The target is an aldehyde-activating protein from Seohaeicola zhoushanensis, or possibly one domain of it: MRFTLRDAPESFGACHCTICQRISGGVNLSFNVEAAQIEITGLDAVRSYRSSEWAERSFCGTCGANLWYRSVTPSDAPHGYSIAFGALDDKSGMVFAKEICVETKPAAYAFAGTHPRLTSEEAFA

The starting binder is a nanobody: QVQLQESGGGLVQAGGSLRLSCAASGNSIGGSSMGWYRQAPGKEREFVAAIAGSGRTLYADSVKGRFTISRDNAKNTVYLQMNSLKPEDTAVYYCASFFSDYWGQGTQVTVSS

This is the structural model for those sequences.
């Protein structure tokens, strides 16, 4: 399978929630795109898991690569994609702009640089 | 969908001040975390300042003590007060929501020596 973005994304971030840790196997790096930005080919190779009543997580059935998360509720609203940073072929020019859900980040590591580090309450409240 | 519009840039002499505004339309910025980033010609885009929904602020070392980020939720607007401007502050300044990875056109700040 392949996906193409209409416009190159400009930044990405880390989510440290426990679900994102389990899905990514450690550190979840992702960026958000609107549904209109993404065009997907080879959908028959994509495997999806409904992780909650509002969320669907997808991976490549051929190679096992983590692909994206998307909200599936409300069903009548446009839904964007949170795309795994590692699934993008060209990462040039992208800025590591934020970390969220830092209250569940393991203390064993830290990212360098100056950028906001937010709890889930600060990010979503 | 939130749309962000930066304004307040311009030409200013070194030592001067400018106040940048970031007005949101479509939806309230409410308790969302907001930030300012900048990109000088030939350089990578860099973090300048952020304000969390709680009001907690964070600044890049290069602007600490000179720049102040603030928000007015009633006006759905984030501000960047820039004092003691230096030629090195010349850049396009971008406002961003922490949940959008597509940024606007920005506002040009030019600091002459």
């Amino acid at each position: 399978m392949r996906f193409t973005l209409r416009d190159a994304p400009e930044s990405f971030g880390a989510c440290h929630c426990t679900i994102c840790q389990r899905i990514s196997g450690g550190v979840n790096l992702s960026f958000n795109v609107e549904a209109a930005q993404i065009e997907i080919t080879g959908l028959d190779a994509v495997r999806s898991y409904r992780s909650s009543e509002w969320a669907e997580r997808s991976f490549c059935g051929t190679c096992g690569a983590n692909l994206w998360y998307r909200s599936v509720t409300p069903s009548d609203a446009p839904h964007g994609y949170s795309i795994a940073f590692g699934a993008l072929d060209d990462k040039s020019g992208m800025v590591f702009a934020k970390e969220i859900c830092v209250e569940t980040k393991p203390a064993a590591y830290a990212f360098a640089g100056t950028h906001p580090r937010l709890t889930s309450e600060e990010a979503f409240a | 969908q939130v749309q962000l519009q930066e304004s307040g840039g311009g030409l200013v002499q070194a030592g001067g001040s400018l106040r940048l505004s970031c007005a949101a339309s479509g939806n309230s910025i409410g308790g969302s975390s907001m930030g300012w980033y900048r990109q000088a010609p030939g350089k990578e885009r860099e973090f300048v300042a952020a304000i969390a929904g709680s009001g907690r602020t964070l600044y890049a070392d290069s602007v600490k003590g000179r720049f102040t980020i603030s928000r007015d939720n009633a006006k759905n607007t984030v501000y960047l007060q820039m004092n003691s401007l230096k030629p090195e502050d010349t850049a396009v300044y971008y406002c961003a929501s922490f949940f959008s990875d597509y940024w606007g056109q920005g506002t040009q700040v030019t600091v002459s020596s």

Residues are numbered straight along each chain, without an antibody scheme. Every structure and binding effect here is predicted by computer, and none has been measured.

The nanobody starts out gripping with its CDR3 loop and framework. CDR3 reaches the target's K98, P116, L118 and F124 on one side, and E10, S11, F31 and N32 on the other. From the framework, Y37 hydrogen-bonds to the target's A97 backbone, F47 rests on H115 and P116, and W103 meets E10 and S11.

We begin with R56K + F98L. The binder's R56, in CDR2, grazes the target's E122, while F98, in CDR3, lies against K98, P116 and L118. Does the pair reduce predicted affinity? No, it leaves it about as is, and neither change is kept. K56 forms a salt bridge with E122, and L98 keeps P116 and makes a backbone hydrogen bond to the target's K98. The binder's W103 loses its backbone bond to E10, so gains and losses may cancel.

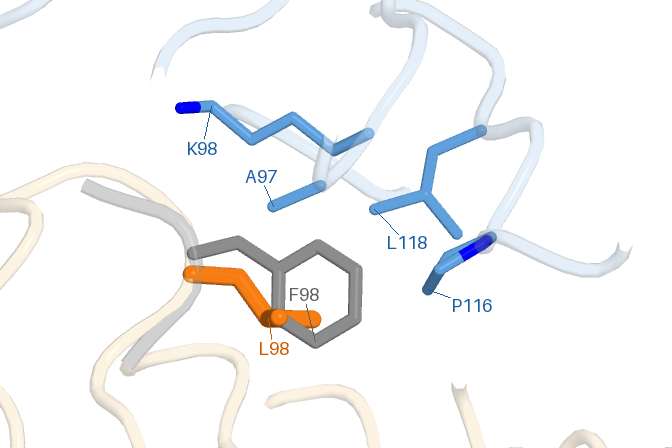
F98L, with the old side chain in gray, the new one in orange and the target's A97, K98, P116 and L118 in blue. Dashes in these pictures mark polar contacts in a single prediction; the text counts only contacts that most of the models share.

The binder's S100, in CDR3, has no lasting contact with the target. What's the predicted effect of S100Y on binding? Negative, so serine stays. The variant cannot be placed on the target with confidence, which leaves no contacts to explain the drop.

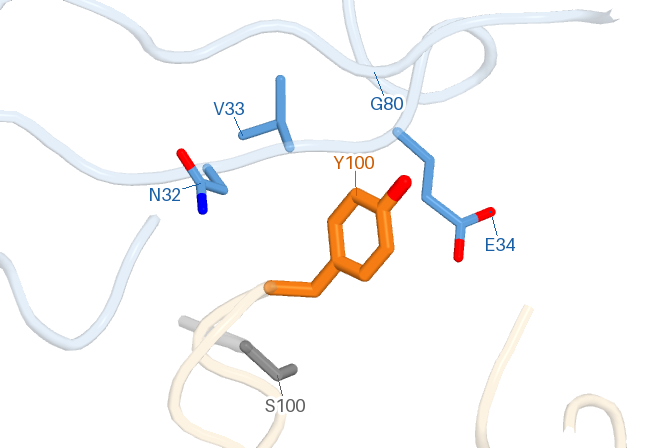
S100Y near the target's N32, V33, E34 and G80.

The binder's Y59, in CDR2, makes no regular contact, while F99, in CDR3, leans on the target's F124. Is the Y59V + F99Y variant predicted to bind more strongly? No, it appears to bind more weakly and is set aside. Its position is uncertain. A hydroxyl may be unwelcome beside F124, but the change at 59 could equally be responsible.

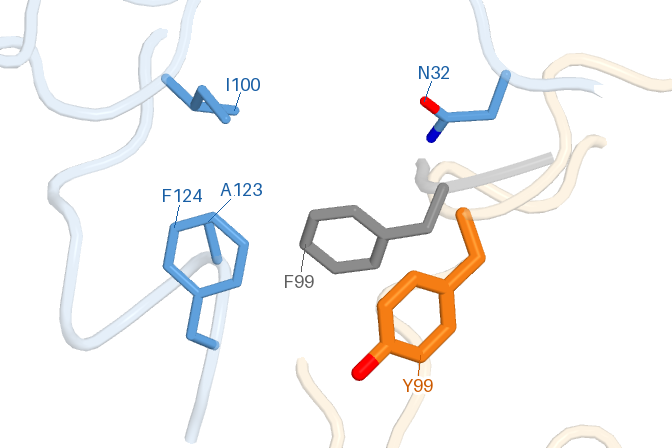
F99Y with the target's N32, I100, A123 and F124.

F98L + F99M replaces the binder's rings that touch the target's K98, P116, L118 and F124. Could you tell me whether it improves affinity? Yes, predicted affinity improves greatly, and this becomes the best design so far. L98 touches P116 and makes a backbone bond to the target's K98. M99 makes one to N32 and nestles against the target's I100 and A123. Elsewhere, the binder's R45, A52 and L58 gain contacts with V95, E122 and P116 respectively, though D101 and Y102 lose some around D7, E10 and S11. Nonpolar side chains more pliable than rings may let the whole nanobody settle better, but the credit belongs to the pair.

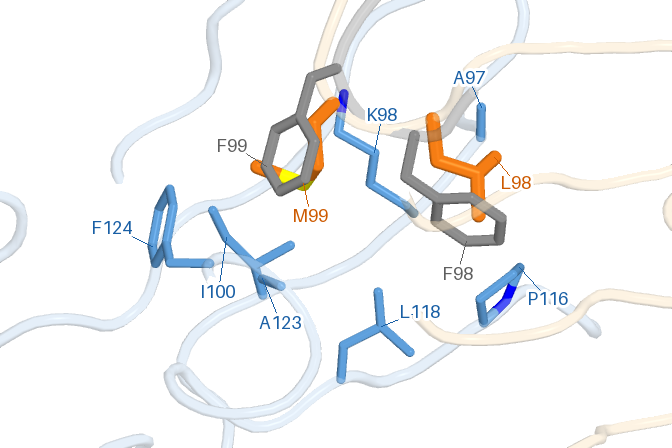
F98L + F99M among the target's K98, I100, P116, L118, A123 and F124.

The binder's D101, in CDR3, touches the target's F31, hydrogen-bonds to the N32 backbone and forms a salt bridge with K98. Does D101T reduce predicted affinity? No, it barely moves, and aspartate stays. Threonine gives up the salt bridge but keeps F31 and N32, adding contact with P9 and backbone bonds to E10 and S11. These seem to make up for the missing charge.

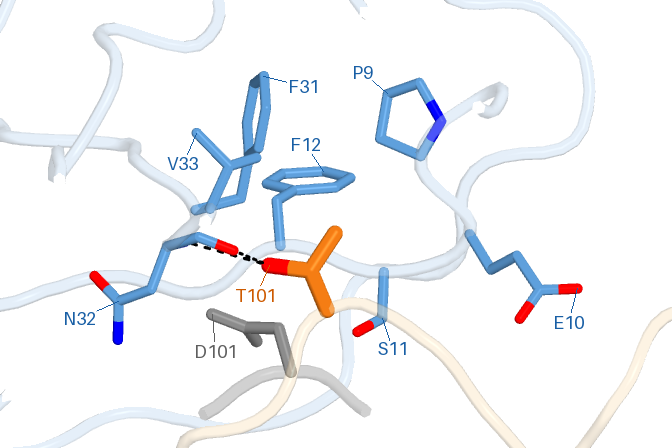
D101T beside the target's P9, E10, S11, F31 and N32.

G53Y + L98E changes a CDR2 glycine that just brushes the target's E122, and the leucine that meets P116 and K98. What's the predicted effect on binding? Strongly negative, so both are dropped. No reliable arrangement emerges. A charge may sit badly against nonpolar P116, or tyrosine may crowd the space that glycine left open.

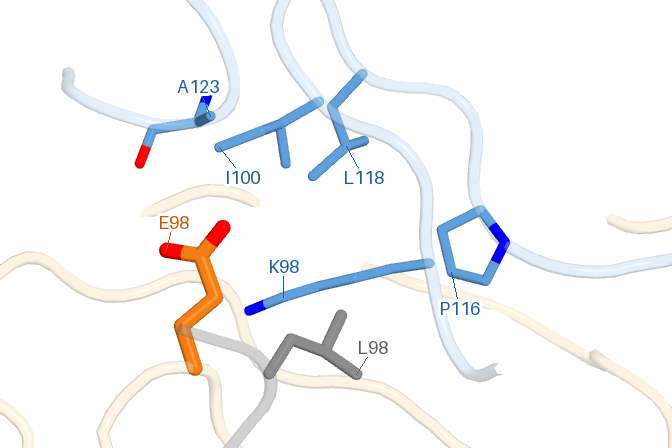
L98E with the target's K98, I100, P116 and L118.

D101G removes the binder side chain that meets the target's F31, N32 and K98. Is this variant predicted to bind more strongly? No, it appears to bind far more weakly and is discarded. Glycine holds no lasting contact, and the binder's R45 also leaves V95. Since threonine was tolerated, the likely need is a polar side chain that anchors the loop, charged or not.

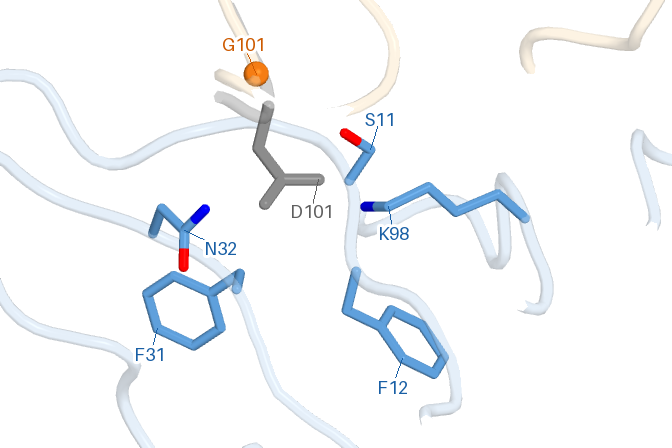
D101G near the target's S11, F31, N32 and K98.

The binder's L58, in CDR2, rests on the target's P116, and S100 skims N32. Does L58V + S100T improve affinity? No, computed affinity drops sharply, and neither change stays. T100 still only skims N32, V58 falls out of contact, and the binder's W103 stops resting on E10. Valine may be too short to reach the proline, though threonine's part cannot be separated out.

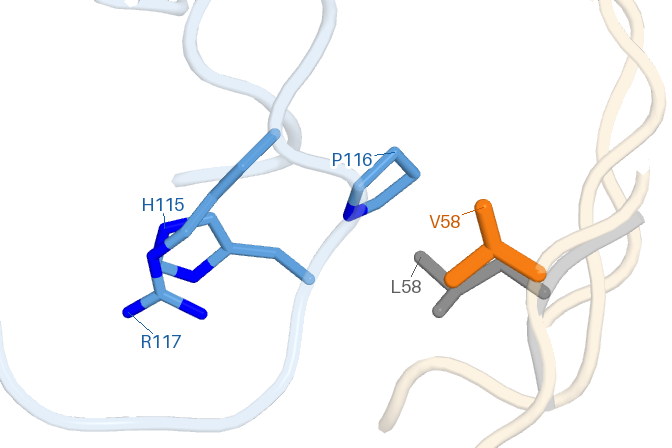
L58V beside the target's H115, P116 and R117.

D101E lengthens the binder's acid at the target's F31, N32 and K98 by one carbon. Does it reduce predicted affinity? Yes, it does, so aspartate remains. Glutamate keeps the salt bridge, touches F31 and N32 and bonds to S11, but misses the hydrogen bond to the N32 backbone. Aspartate and threonine both make that bond, which suggests that a short reach matters more than charge.

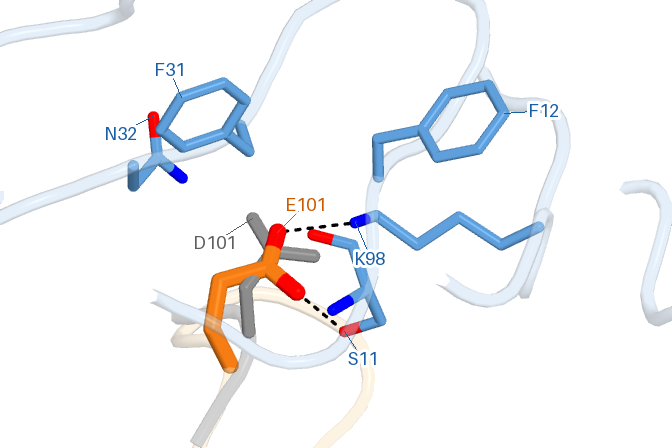
D101E with the target's S11, F31, N32 and K98.

The binder's S33, in CDR1, hydrogen-bonds to the backbone of the target's E122, while L58 covers P116. What does S33D + L58F do to predicted binding? It weakens it greatly, and the pair is dropped. The complex is too uncertain to read. Aspartate could repel E122, or phenylalanine could be too bulky for the spot on P116.

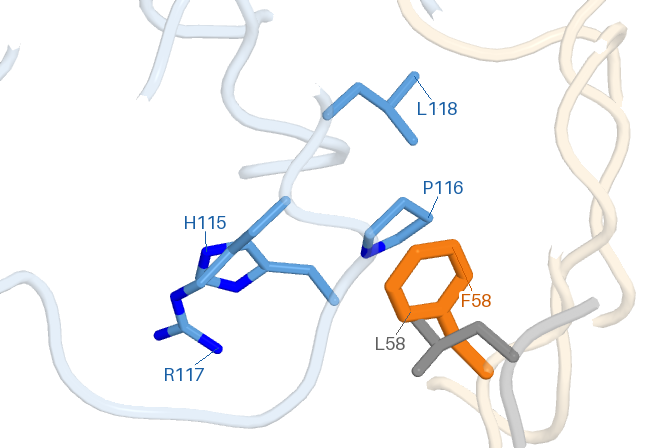
L58F near the target's H115, P116, R117 and L118.

L98Y + S100A alters the binder's leucine at the target's P116 and K98, along with the serine at the edge of N32. Is this variant predicted to bind more strongly? No, it appears far weaker and goes no further. It has no dependable placement. A large ring with a polar tip may fit poorly at 98, but alanine could share the blame.

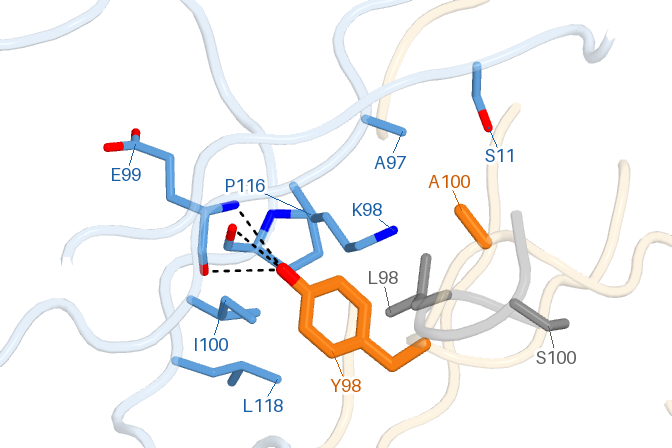
L98Y + S100A with the target's S11, K98, I100, P116 and L118.

The binder's A52, in CDR2, touches the target's E122, and S100 has only its faint contact with N32. Does A52L + S100Y improve affinity? Yes, predicted affinity rises, making this the best design so far. L52 reaches L118 as well as E122, and Y100 lies against the target's H79. The binder's S33 loses its bond to E122 and A50 leaves P116. Leucine against leucine is a plausible source of the gain, especially as S100Y alone hurt the starting design.

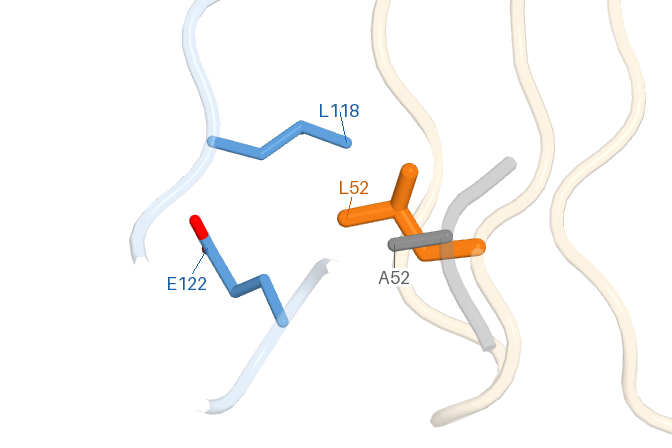
A52L against the target's L118 and E122.

The binder's S33 now only brushes the target's E122. Does S33W reduce predicted affinity? No, it stays about level, and serine is retained. Tryptophan spreads over the target's K98, I100, P116 and L118, but the binder's L98 loses P116 and M99 loses I100. The ring seems to take over surface its neighbours already covered.

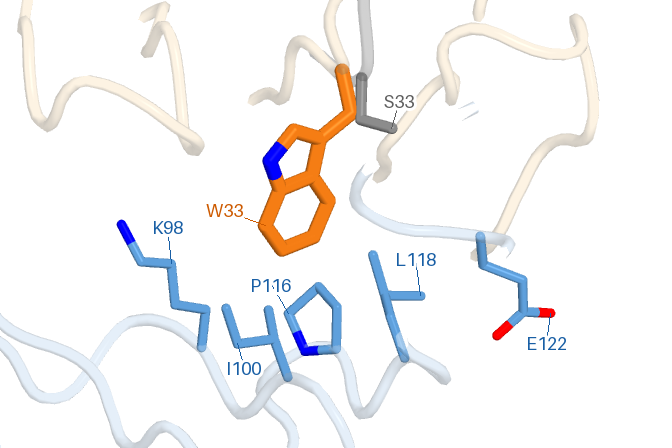
S33W among the target's K98, I100, P116, L118 and E122.

The binder's M99 makes a backbone bond to the target's N32 and touches K98, I100, A123 and F124. What's the predicted effect of M99W? Negative, so methionine stays. Tryptophan keeps N32, I100 and F124, and the binder's Y100 gains contact from N32 to E34. However, L98 loses P116 and D101 loses its hydrogen bonds to N32. The bulky ring probably shifts the loop off those anchors.

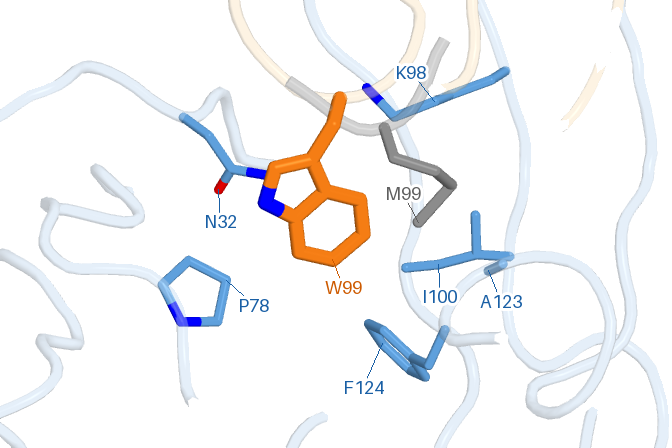
M99W with the target's N32, K98, I100, A123 and F124.

The binder's Y100 rests on the target's H79. Is the Y100G variant predicted to bind more strongly? No, it appears comparable, and tyrosine is carried on. Glycine merely grazes N32. Losing the whole ring costs little, which points to L52 as the main source of the earlier gain.

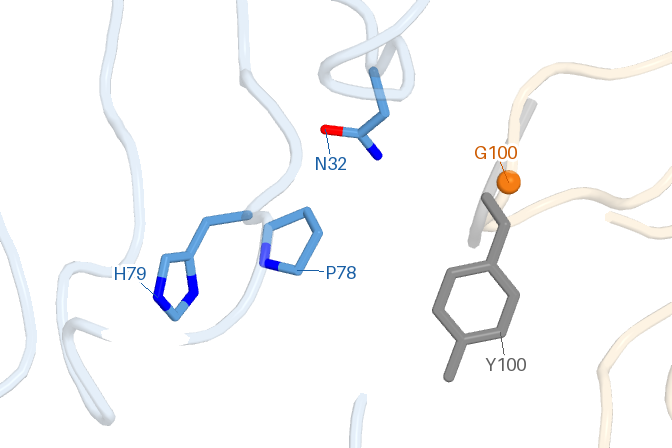
Y100G near the target's N32, P78 and H79.

In the best design so far, the binder's R56 forms a salt bridge with the target's E122. Does R56K on its own improve affinity? Yes, modelled affinity improves, and the change is kept. Lysine makes the same salt bridge, so the contacts don't explain the gain. The change brought no net benefit in the opening round, with a different partner and different surroundings.

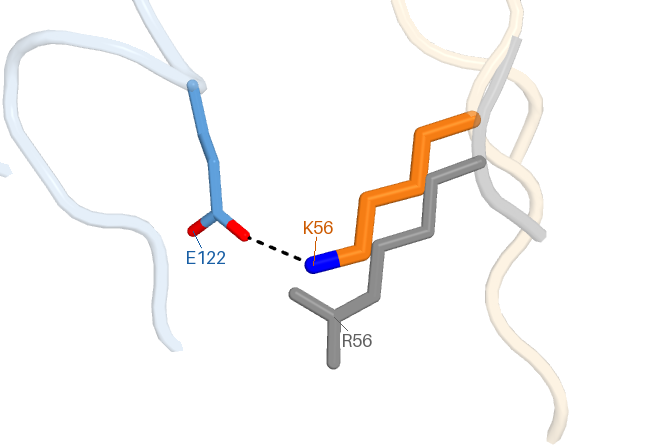
R56K facing the target's E122.

The binder's L52 touches the target's L118 and E122, while L98 meets P116 and K98. Does L52F + L98M reduce predicted affinity? Yes, by a wide margin, so both leucines stay. The variant finds no convincing position. Both replacements are nonpolar, which suggests that shape matters at one or both sites.

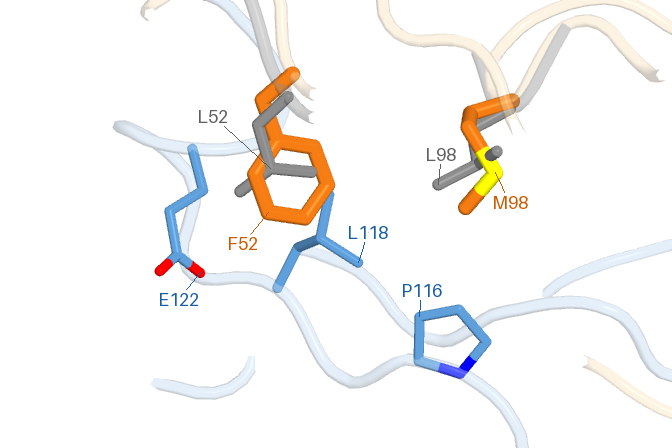
L52F + L98M with the target's P116, L118 and E122.

S33K puts a positive charge where the binder's serine lightly touches the target's E122. What's the predicted effect on binding? Negative, and the change is dropped. Lysine does not pair with E122, instead touching A123 and bonding to the A125 backbone. The binder's D101 moves toward P9 and E10, losing its bonds to N32 and its salt bridge with K98. That trade probably costs more than lysine adds.

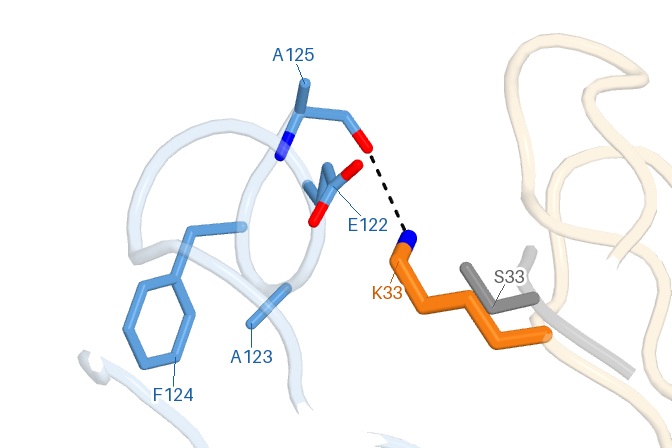
S33K beside the target's E122, A123, F124 and A125.

The best design overall carries A52L + R56K + F98L + F99M + S100Y. It is predicted to bind far more strongly than the start, with a confidently modelled interface.

Its sequence is: QVQLQESGGGLVQAGGSLRLSCAASGNSIGGSSMGWYRQAPGKEREFVAAILGSGKTLYADSVKGRFTISRDNAKNTVYLQMNSLKPEDTAVYYCASLMYDYWGQGTQVTVSS

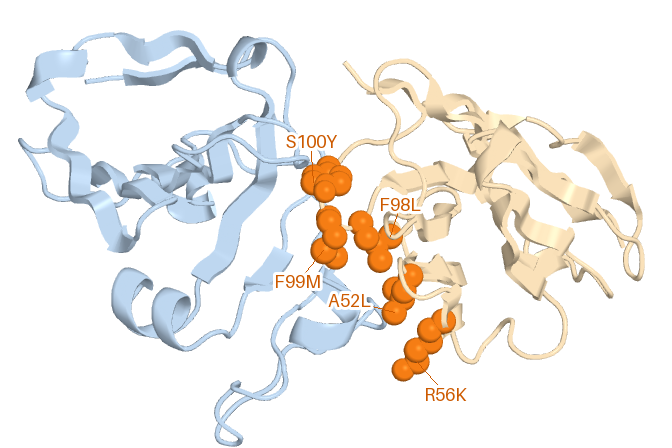
The final complex, with the target in pale blue, the binder in pale orange and the changed side chains as orange spheres.

For this target, the predictions favor moderately sized nonpolar side chains on the patch formed by its I100, P116, L118 and A123: leucine at binder positions 52 and 98, and methionine at 99. They also favor lysine at 56, facing the target's E122, and a short polar residue at 101, aspartate or threonine, that can hydrogen-bond to the N32 backbone.

The binder's framework supplies the rest, with Y37 on A97, R45 on V95, F47 along T114 to P116, and W103 on E10 and S11, while Y102 in CDR3 bonds to E34. These were never varied. Position 100 looks less demanding in the later designs, and its tyrosine ends up on the target's P78.

The predictions argue against glycine or glutamate at binder position 101, tryptophan at 99 and lysine at 33. Replacing L52, L58 or L98 also fared badly, though always alongside another change. Extra contacts appear to be worth little when they displace the ones that hold CDR3 in place.